The target is a DUF2116 family Zn-ribbon domain-containing protein from Belliella, and the sequence used here may be just one domain of it.

Target sequence: MIIEKRYCKKCNEPIYGRSDKVFCDDGCRNAYNNIHRKETNDCVVKIYKQLRLNRKILEKIYTGGVGNVRVPRNKMLKLGYNFLYLTNFQVDYKGDQYEYCFDYGYLVLDKDWVLVVKDMFE

Starting design, a 64-residue minibinder: EFFFFFFFKDKDEALLFFFKKQEQLREEARRVIKSGSKDKKRSLRRIVRIFNRASREFFKELLQ

Structure prediction before any mutation:
Amino acid sequence: MIIEKRYCKKCNEPIYGRSDKVFCDDGCRNAYNNIHRKETNDCVVKIYKQLRLNRKILEKIYTGGVGNVRVPRNKMLKLGYNFLYLTNFQVDYKGDQYEYCFDYGYLVLDKDWVLVVKDMFE
Amino acid sequence: EFFFFFFFKDKDEALLFFFKKQEQLREEARRVIKSGSKDKKRSLRRIVRIFNRASREFFKELLQ
Repeated sequence: MIIEKRYCKKCNEPIYGRSDKVFCDDGCRNAYNNIHRKETNDCVVKIYKQLRLNRKILEKIYTGGVGNVRVPRNKMLKLGYNFLYLTNFQVDYKGDQYEYCFDYGYLVLDKDWVLVVKDMFE
Repeated sequence: EFFFFFFFKDKDEALLFFFKKQEQLREEARRVIKSGSKDKKRSLRRIVRIFNRASREFFKELLQ
């Protein structure tokens, strides 16, 4: 009988035994599954963390002022804000678009400035 | 239609679908605002309200 060498998916060492064995032990199996679970969830976790960071930035700016707060767009970028991600947007009667990360958001005033707001829409 | 993304079992697929629909709606919103039509604006704001409700439920479910 020819014994084919099979290699652990995690550490790439030879494994022996049952033909259905893919890992040399439970430690390698658990580590491999953790890496693959992380890779599978990387997009969701990364985007969600960015949305939470965006919200924290908006919240800090808003609570540091009185009412709605005008800030430079570049200040938001330097703080780590990513304008590609939002959870909601709203269009008011004038056609102005408000973009939200959860309960805080902003309105673009011009190319250099935004107005930071707290959720005023139901 | 917007409740549709709750049917996905894969969170990555559901999230990509959500942002694709969001971007499509944002593009439609920009077109409607440029048109100046009051009827289209009213319809858009209704659709946006429905989408925001679905978005709230989506992110609530995603956190579980």

Nothing here has been tested at the bench, so every structure and every effect on binding is a model's prediction.

The binder meets the target mainly through its second and third helices. At one end of the site, binder D12, L15, F19 and L63 rest on a target helix bearing V44, I47 and Y48, while binder F59 lies against target L51, T87 and F102. In the middle, the binder's Q22, N52 and S55 hydrogen-bond to the target backbone from L86 to F89, where a loop runs into a strand, and its F18 touches target T87. Further along, binder L25, R26, A29 and V48 surround target F89. Binder R26 also forms a salt bridge with target E99, and binder I33 reaches target V91 and Q97.

Each mutant carries one substitution in the binder and is compared with the current lead, which at first is the starting design.

The first mutant, V48→I in helix 3, is more likely to bind, by the model. Valine packs against target F89, and isoleucine keeps that contact while also reaching target V91. It has the same branch near the backbone and one more carbon, so it probably fills this nonpolar patch better. I48 is carried forward in the current lead.

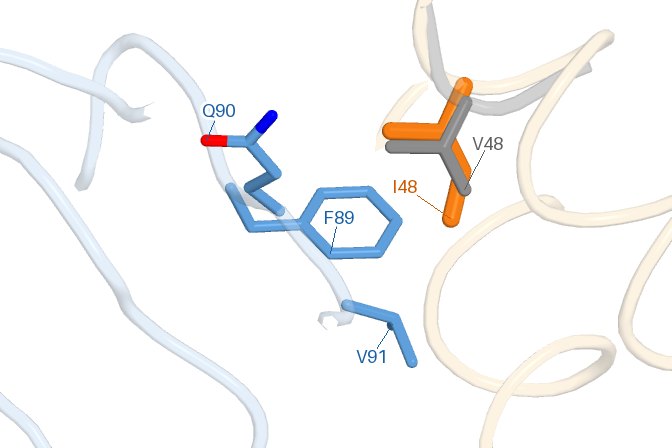
V48→I beside target F89, Q90 and V91, with the old side chain in gray, the new one in orange and target residues in blue. In every panel, a dashed line is a polar contact in that particular model; a bond that most other predictions lack is treated as absent in the text.

With S55→F, also in helix 3, the model finds binding far less likely. Serine hydrogen-bonds to target N88 and the backbone of T87, whereas phenylalanine only leans on T87. Contacts shift elsewhere too: binder F59 leaves target T87 and meets Y48, and binder A29 loses target F89. The ring may be too bulky for a spot so close to the target strand.

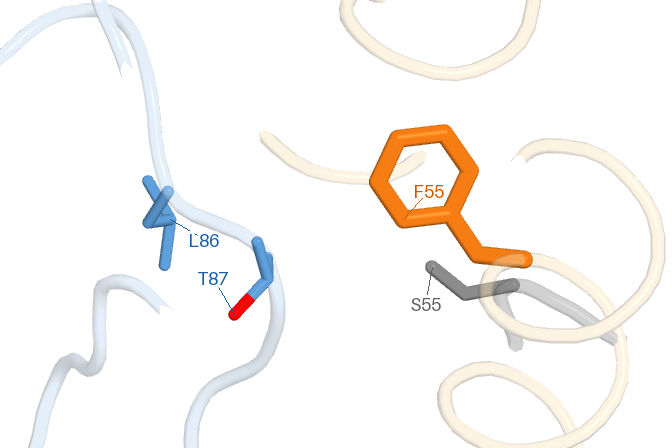
S55→F near target L86 and T87, with the old binder laid onto the new pose.

Q22→K, in helix 2, is also predicted to be far less likely to bind. Glutamine hydrogen-bonds to the backbone of both target L86 and T87. Lysine still bonds to and packs on L86 but loses T87, and a few contacts rearrange elsewhere. An amide can both donate and accept hydrogen bonds, while lysine's charged tip only donates, which may explain the poorer match.

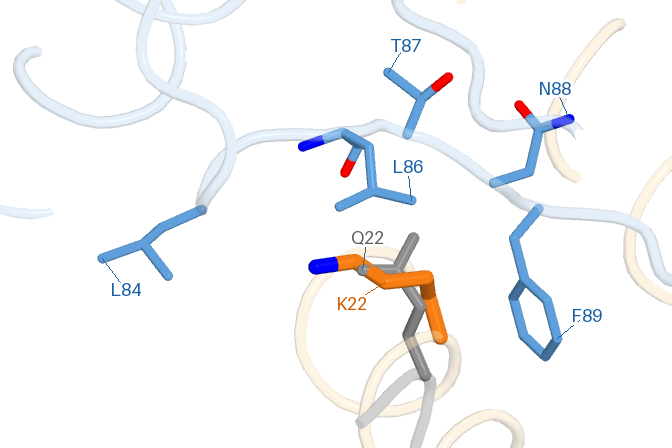
Q22→K with target L84, L86, T87, N88 and F89.

Next comes R56→Y in helix 3, and the modelled chance of binding falls sharply. In the current lead, arginine forms a salt bridge with E122, the target's last residue. Tyrosine makes no lasting contact with the target, so the lost charge pair is a plausible cause.

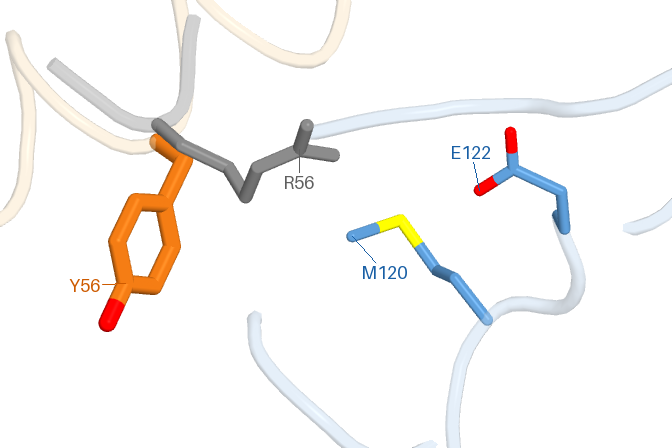
R56→Y near target M120 and E122.

Q22→S leaves the binder far less likely to bind, by the model, which cannot place it with confidence. Serine is polar, but probably too short to reach the backbone of target L86 and T87 or to pack on L86. Together with the lysine mutant, this suggests that the position needs both glutamine's length and its amide.

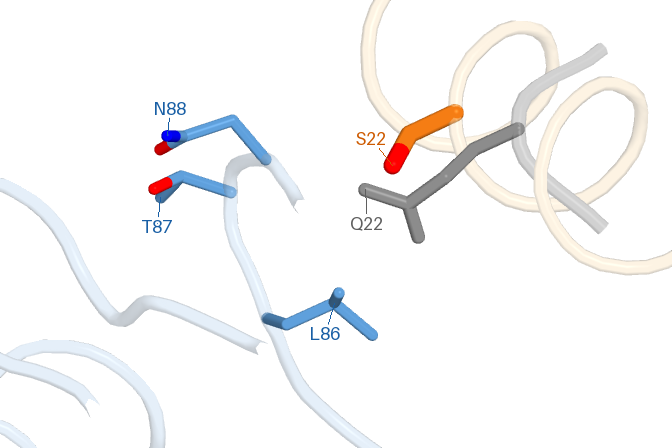
Q22→S with target L86, T87 and N88.

The substitution I48→L makes binding less likely in the prediction. Leucine keeps isoleucine's contacts with target F89 and V91 and even adds Q90, so the contacts do not explain the result. The two residues are the same size but branch at different carbons, and that shape may matter here.

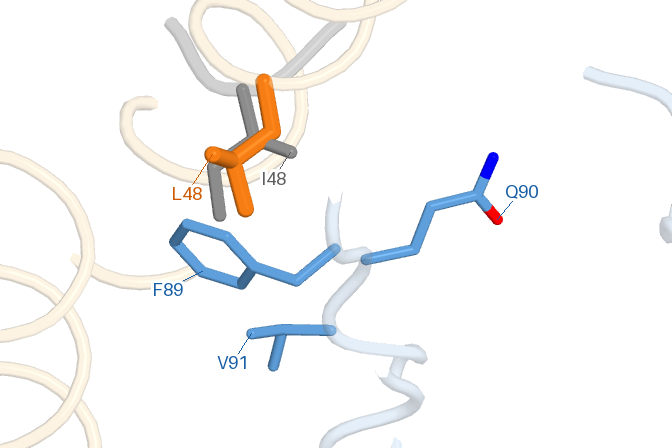
I48→L against target F89, Q90 and V91.

For L25→E in helix 2, the model rates binding much less likely and offers no reliable pose. Leucine is part of the cluster around target F89. Glutamate would bring a negative charge against that ring, and shedding the water around a charge is costly when no partner compensates.

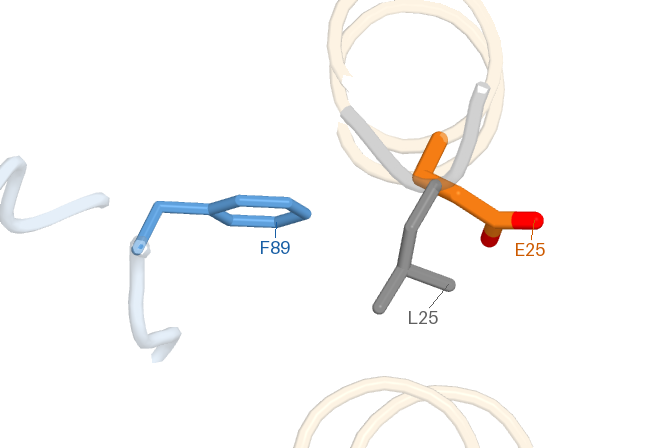
L25→E beside target F89.

F59→L, in helix 3, greatly lowers the predicted likelihood of binding. Phenylalanine spans target L51, T87 and F102, linking the helical part of the site to the strand, and with leucine the binder's position becomes uncertain. Being hydrophobic is apparently not enough, and the broad, flat ring may be needed to cover this surface.

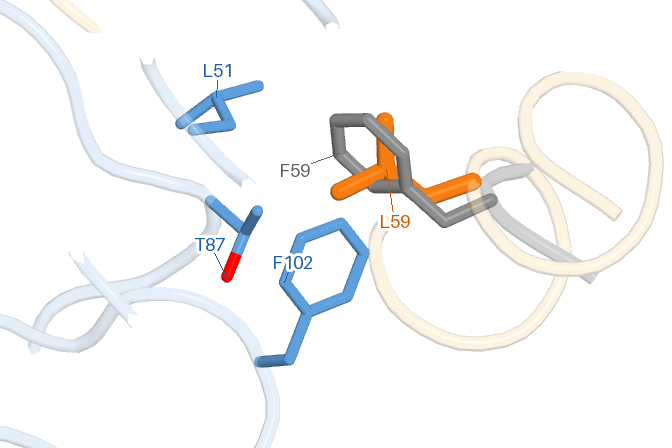
F59→L with target L51, T87 and F102, the mutant laid onto the earlier design's pose.

In the loop between helices 2 and 3, S37→N gives a mutant far less likely to bind, according to the model. Neither serine nor asparagine holds a contact with the target, so the interface offers no explanation. An effect on the turn that positions the two helices is possible, but that is a guess.

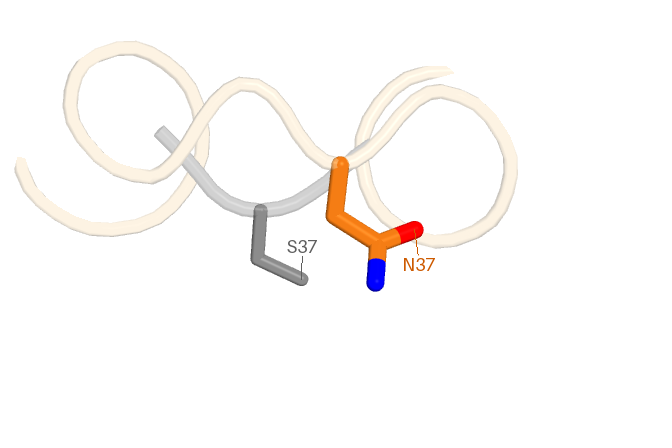
S37→N, with no target residue close enough to be drawn.

With F18→W in helix 2, binding is predicted to be much less likely. Phenylalanine packs on target T87 in the current lead, and the tryptophan mutant has no dependable pose. The larger double ring may not fit beside the stretch of target that binder Q22 also holds.

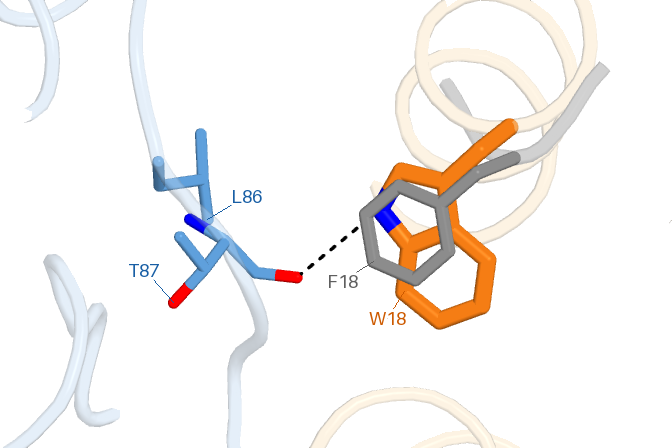
F18→W near target L86 and T87.

K41→N, in helix 3, comes out less likely to bind in the model. Lysine hydrogen-bonds to the backbone of target Y93, while the shorter asparagine only grazes target V91, D92, Y93 and G95. Binder R45 also loses its bond to the backbone of target V91. Reduced reach toward this edge of the site may account for the drop.

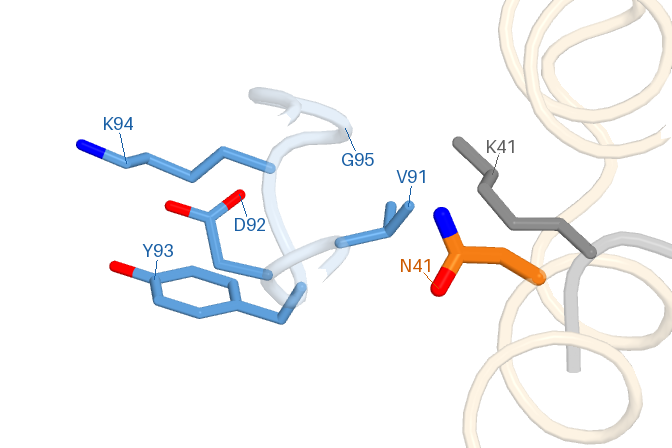
K41→N with target V91, D92, Y93, K94 and G95.

The model judges L15→Q, in helix 2, far less likely to bind and does not settle on a pose for it. Leucine packs on V44 of the target helix. Glutamine is similar in size, but its amide would find no hydrogen-bonding partner in a valine side chain, so this spot probably needs a nonpolar residue.

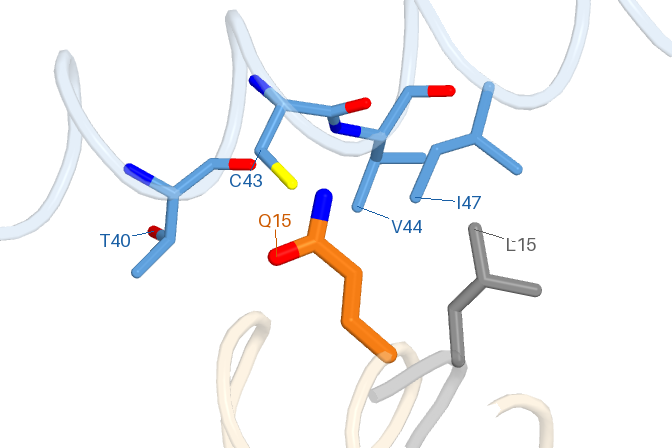
L15→Q near target T40, C43, V44 and I47, with the mutant laid onto the earlier design's pose.

L44→F, in the binder's helix 3, makes binding much less likely by prediction. Leucine only brushes target V91, so there is little direct contact to lose, yet the mutant cannot be placed with any certainty. The ring might crowd the target or disturb the packing of the binder's own helices, and the contacts cannot tell us which.

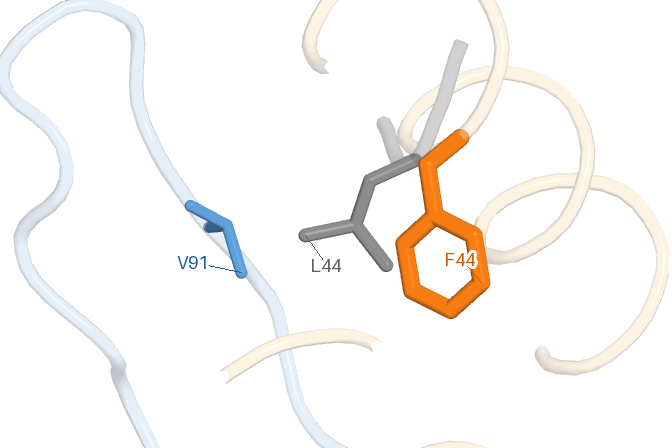
L44→F beside target V91.

The mutant S55→D is far less likely to bind, by the model, and has no trustworthy pose. Serine's hydroxyl bonds to target N88 and the T87 backbone. Aspartate is larger and charged, and cannot donate a hydrogen bond. As with phenylalanine, tight space may be the problem, here compounded by burying a charge.

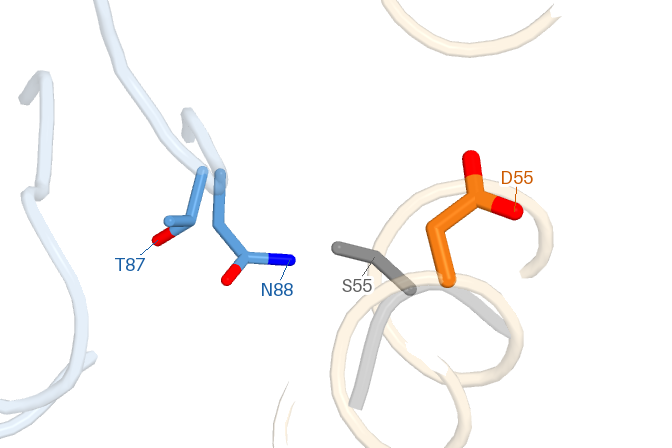
S55→D near target T87 and N88, with the mutant laid onto the earlier design's pose.

D12→L, in helix 2, raises the modelled likelihood of binding. Aspartate lies against target T40, N41 and V44, and leucine keeps T40 and V44 while trading N41 for C43. Nearby, binder F59 gains target Y48 and binder L62 gains target V44, although binder R45 stops packing on target V91, D92 and Y93. A nonpolar side chain probably suits this largely hydrophobic helix face better than a charge does. The current lead now carries both L12 and I48.

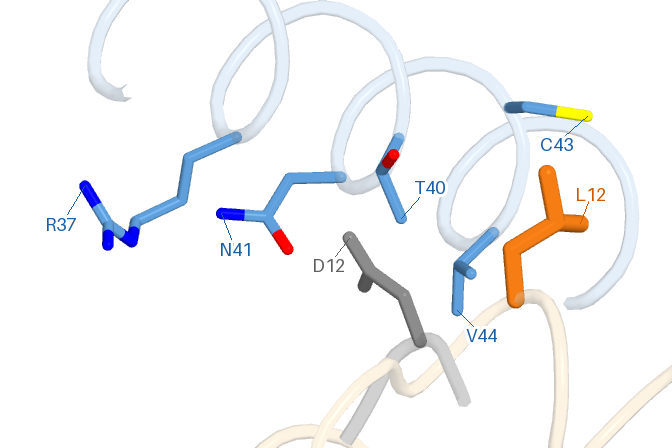
D12→L with target R37, T40, N41, C43 and V44.

On this background, S55→A is about as likely to bind as the current lead, by the model. Alanine gives up the hydrogen bond to the target T87 backbone and makes only faint contact there, and binder R45 loses its bond to target V91. Set beside phenylalanine and aspartate, this suggests that being small and uncharged matters more than having the hydroxyl. The current lead keeps serine.

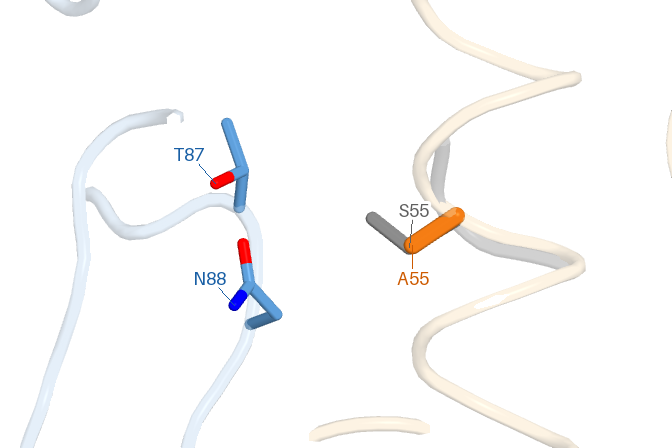
S55→A beside target T87 and N88.

K41→Y leaves the predicted chance of binding essentially unchanged. In the current lead, lysine now scarcely meets target Y93, whereas tyrosine hydrogen-bonds to the backbone of target V91 and Y93 and packs on D92 and Y93. These gains may be offset by binder A29 losing target F89 and binder R45 losing its bond to target V91. Long side chains seem to serve here better than asparagine, and lysine stays.

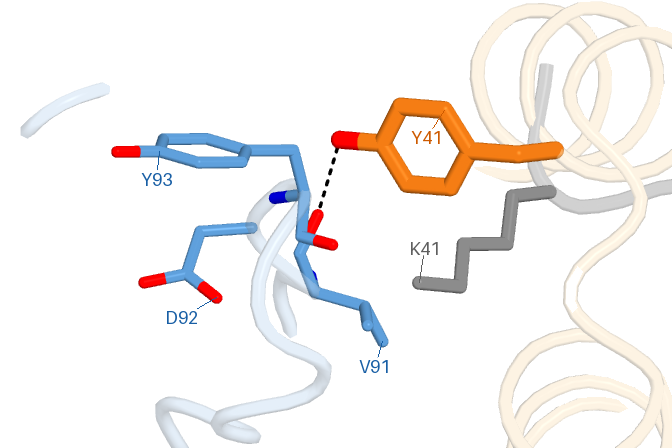
K41→Y with target V91, D92 and Y93.

With K21→Q in helix 2, the model finds binding neither more nor less likely. Neither residue has a stable contact with the target, and both are polar and comfortable in a helix, which may be why the exchange is tolerated. Binder I48 loses its contact with target V91 at no evident cost. The substitution is not carried forward.

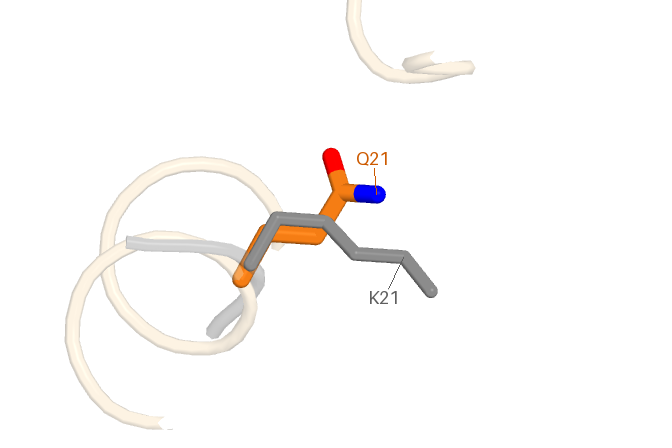
K21→Q, with no target residue near enough to be drawn.

The best design overall combines V48→I and D12→L. By the model, it is far more likely to bind than the starting design, and its interface is predicted with confidence.

Final design: EFFFFFFFKDKLEALLFFFKKQEQLREEARRVIKSGSKDKKRSLRRIIRIFNRASREFFKELLQ

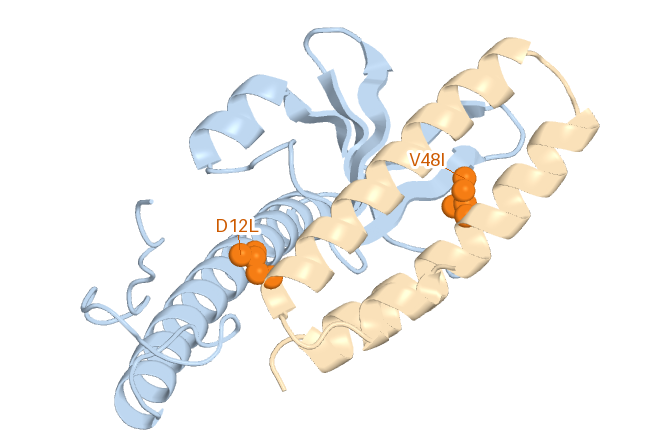
The whole final complex, with the target in pale blue, the binder in pale orange and the side chains that differ from the start as orange spheres.

For this target, the predictions favor two hydrophobic patches with a precise polar contact between them. Against the target helix, from T40 to L51, they favor leucines at binder positions 12 and 15 and phenylalanine at 59, which also reaches target T87 and F102. Around target F89 and V91, they favor leucine at binder 25 and isoleucine at 48. Between the patches, binder 22 does best as glutamine, bonded to the backbone of target L86 and T87, and binder 55 as serine or alanine. Binder F19, R26, A29, I33, R45, N52, L62 and L63 also contribute contacts, but were never varied.

The predictions argue against polar or charged residues in the hydrophobic patches, a smaller side chain at binder 59, larger ones at 18, 44 and 55, and a short one at 41. They also favor keeping binder S37, which has no steady contact, and R56, although its salt bridge is not among the final design's main contacts. Extra contacts alone are not a reliable guide here, and the predicted gains come from well-fitting nonpolar side chains that extend the existing patches.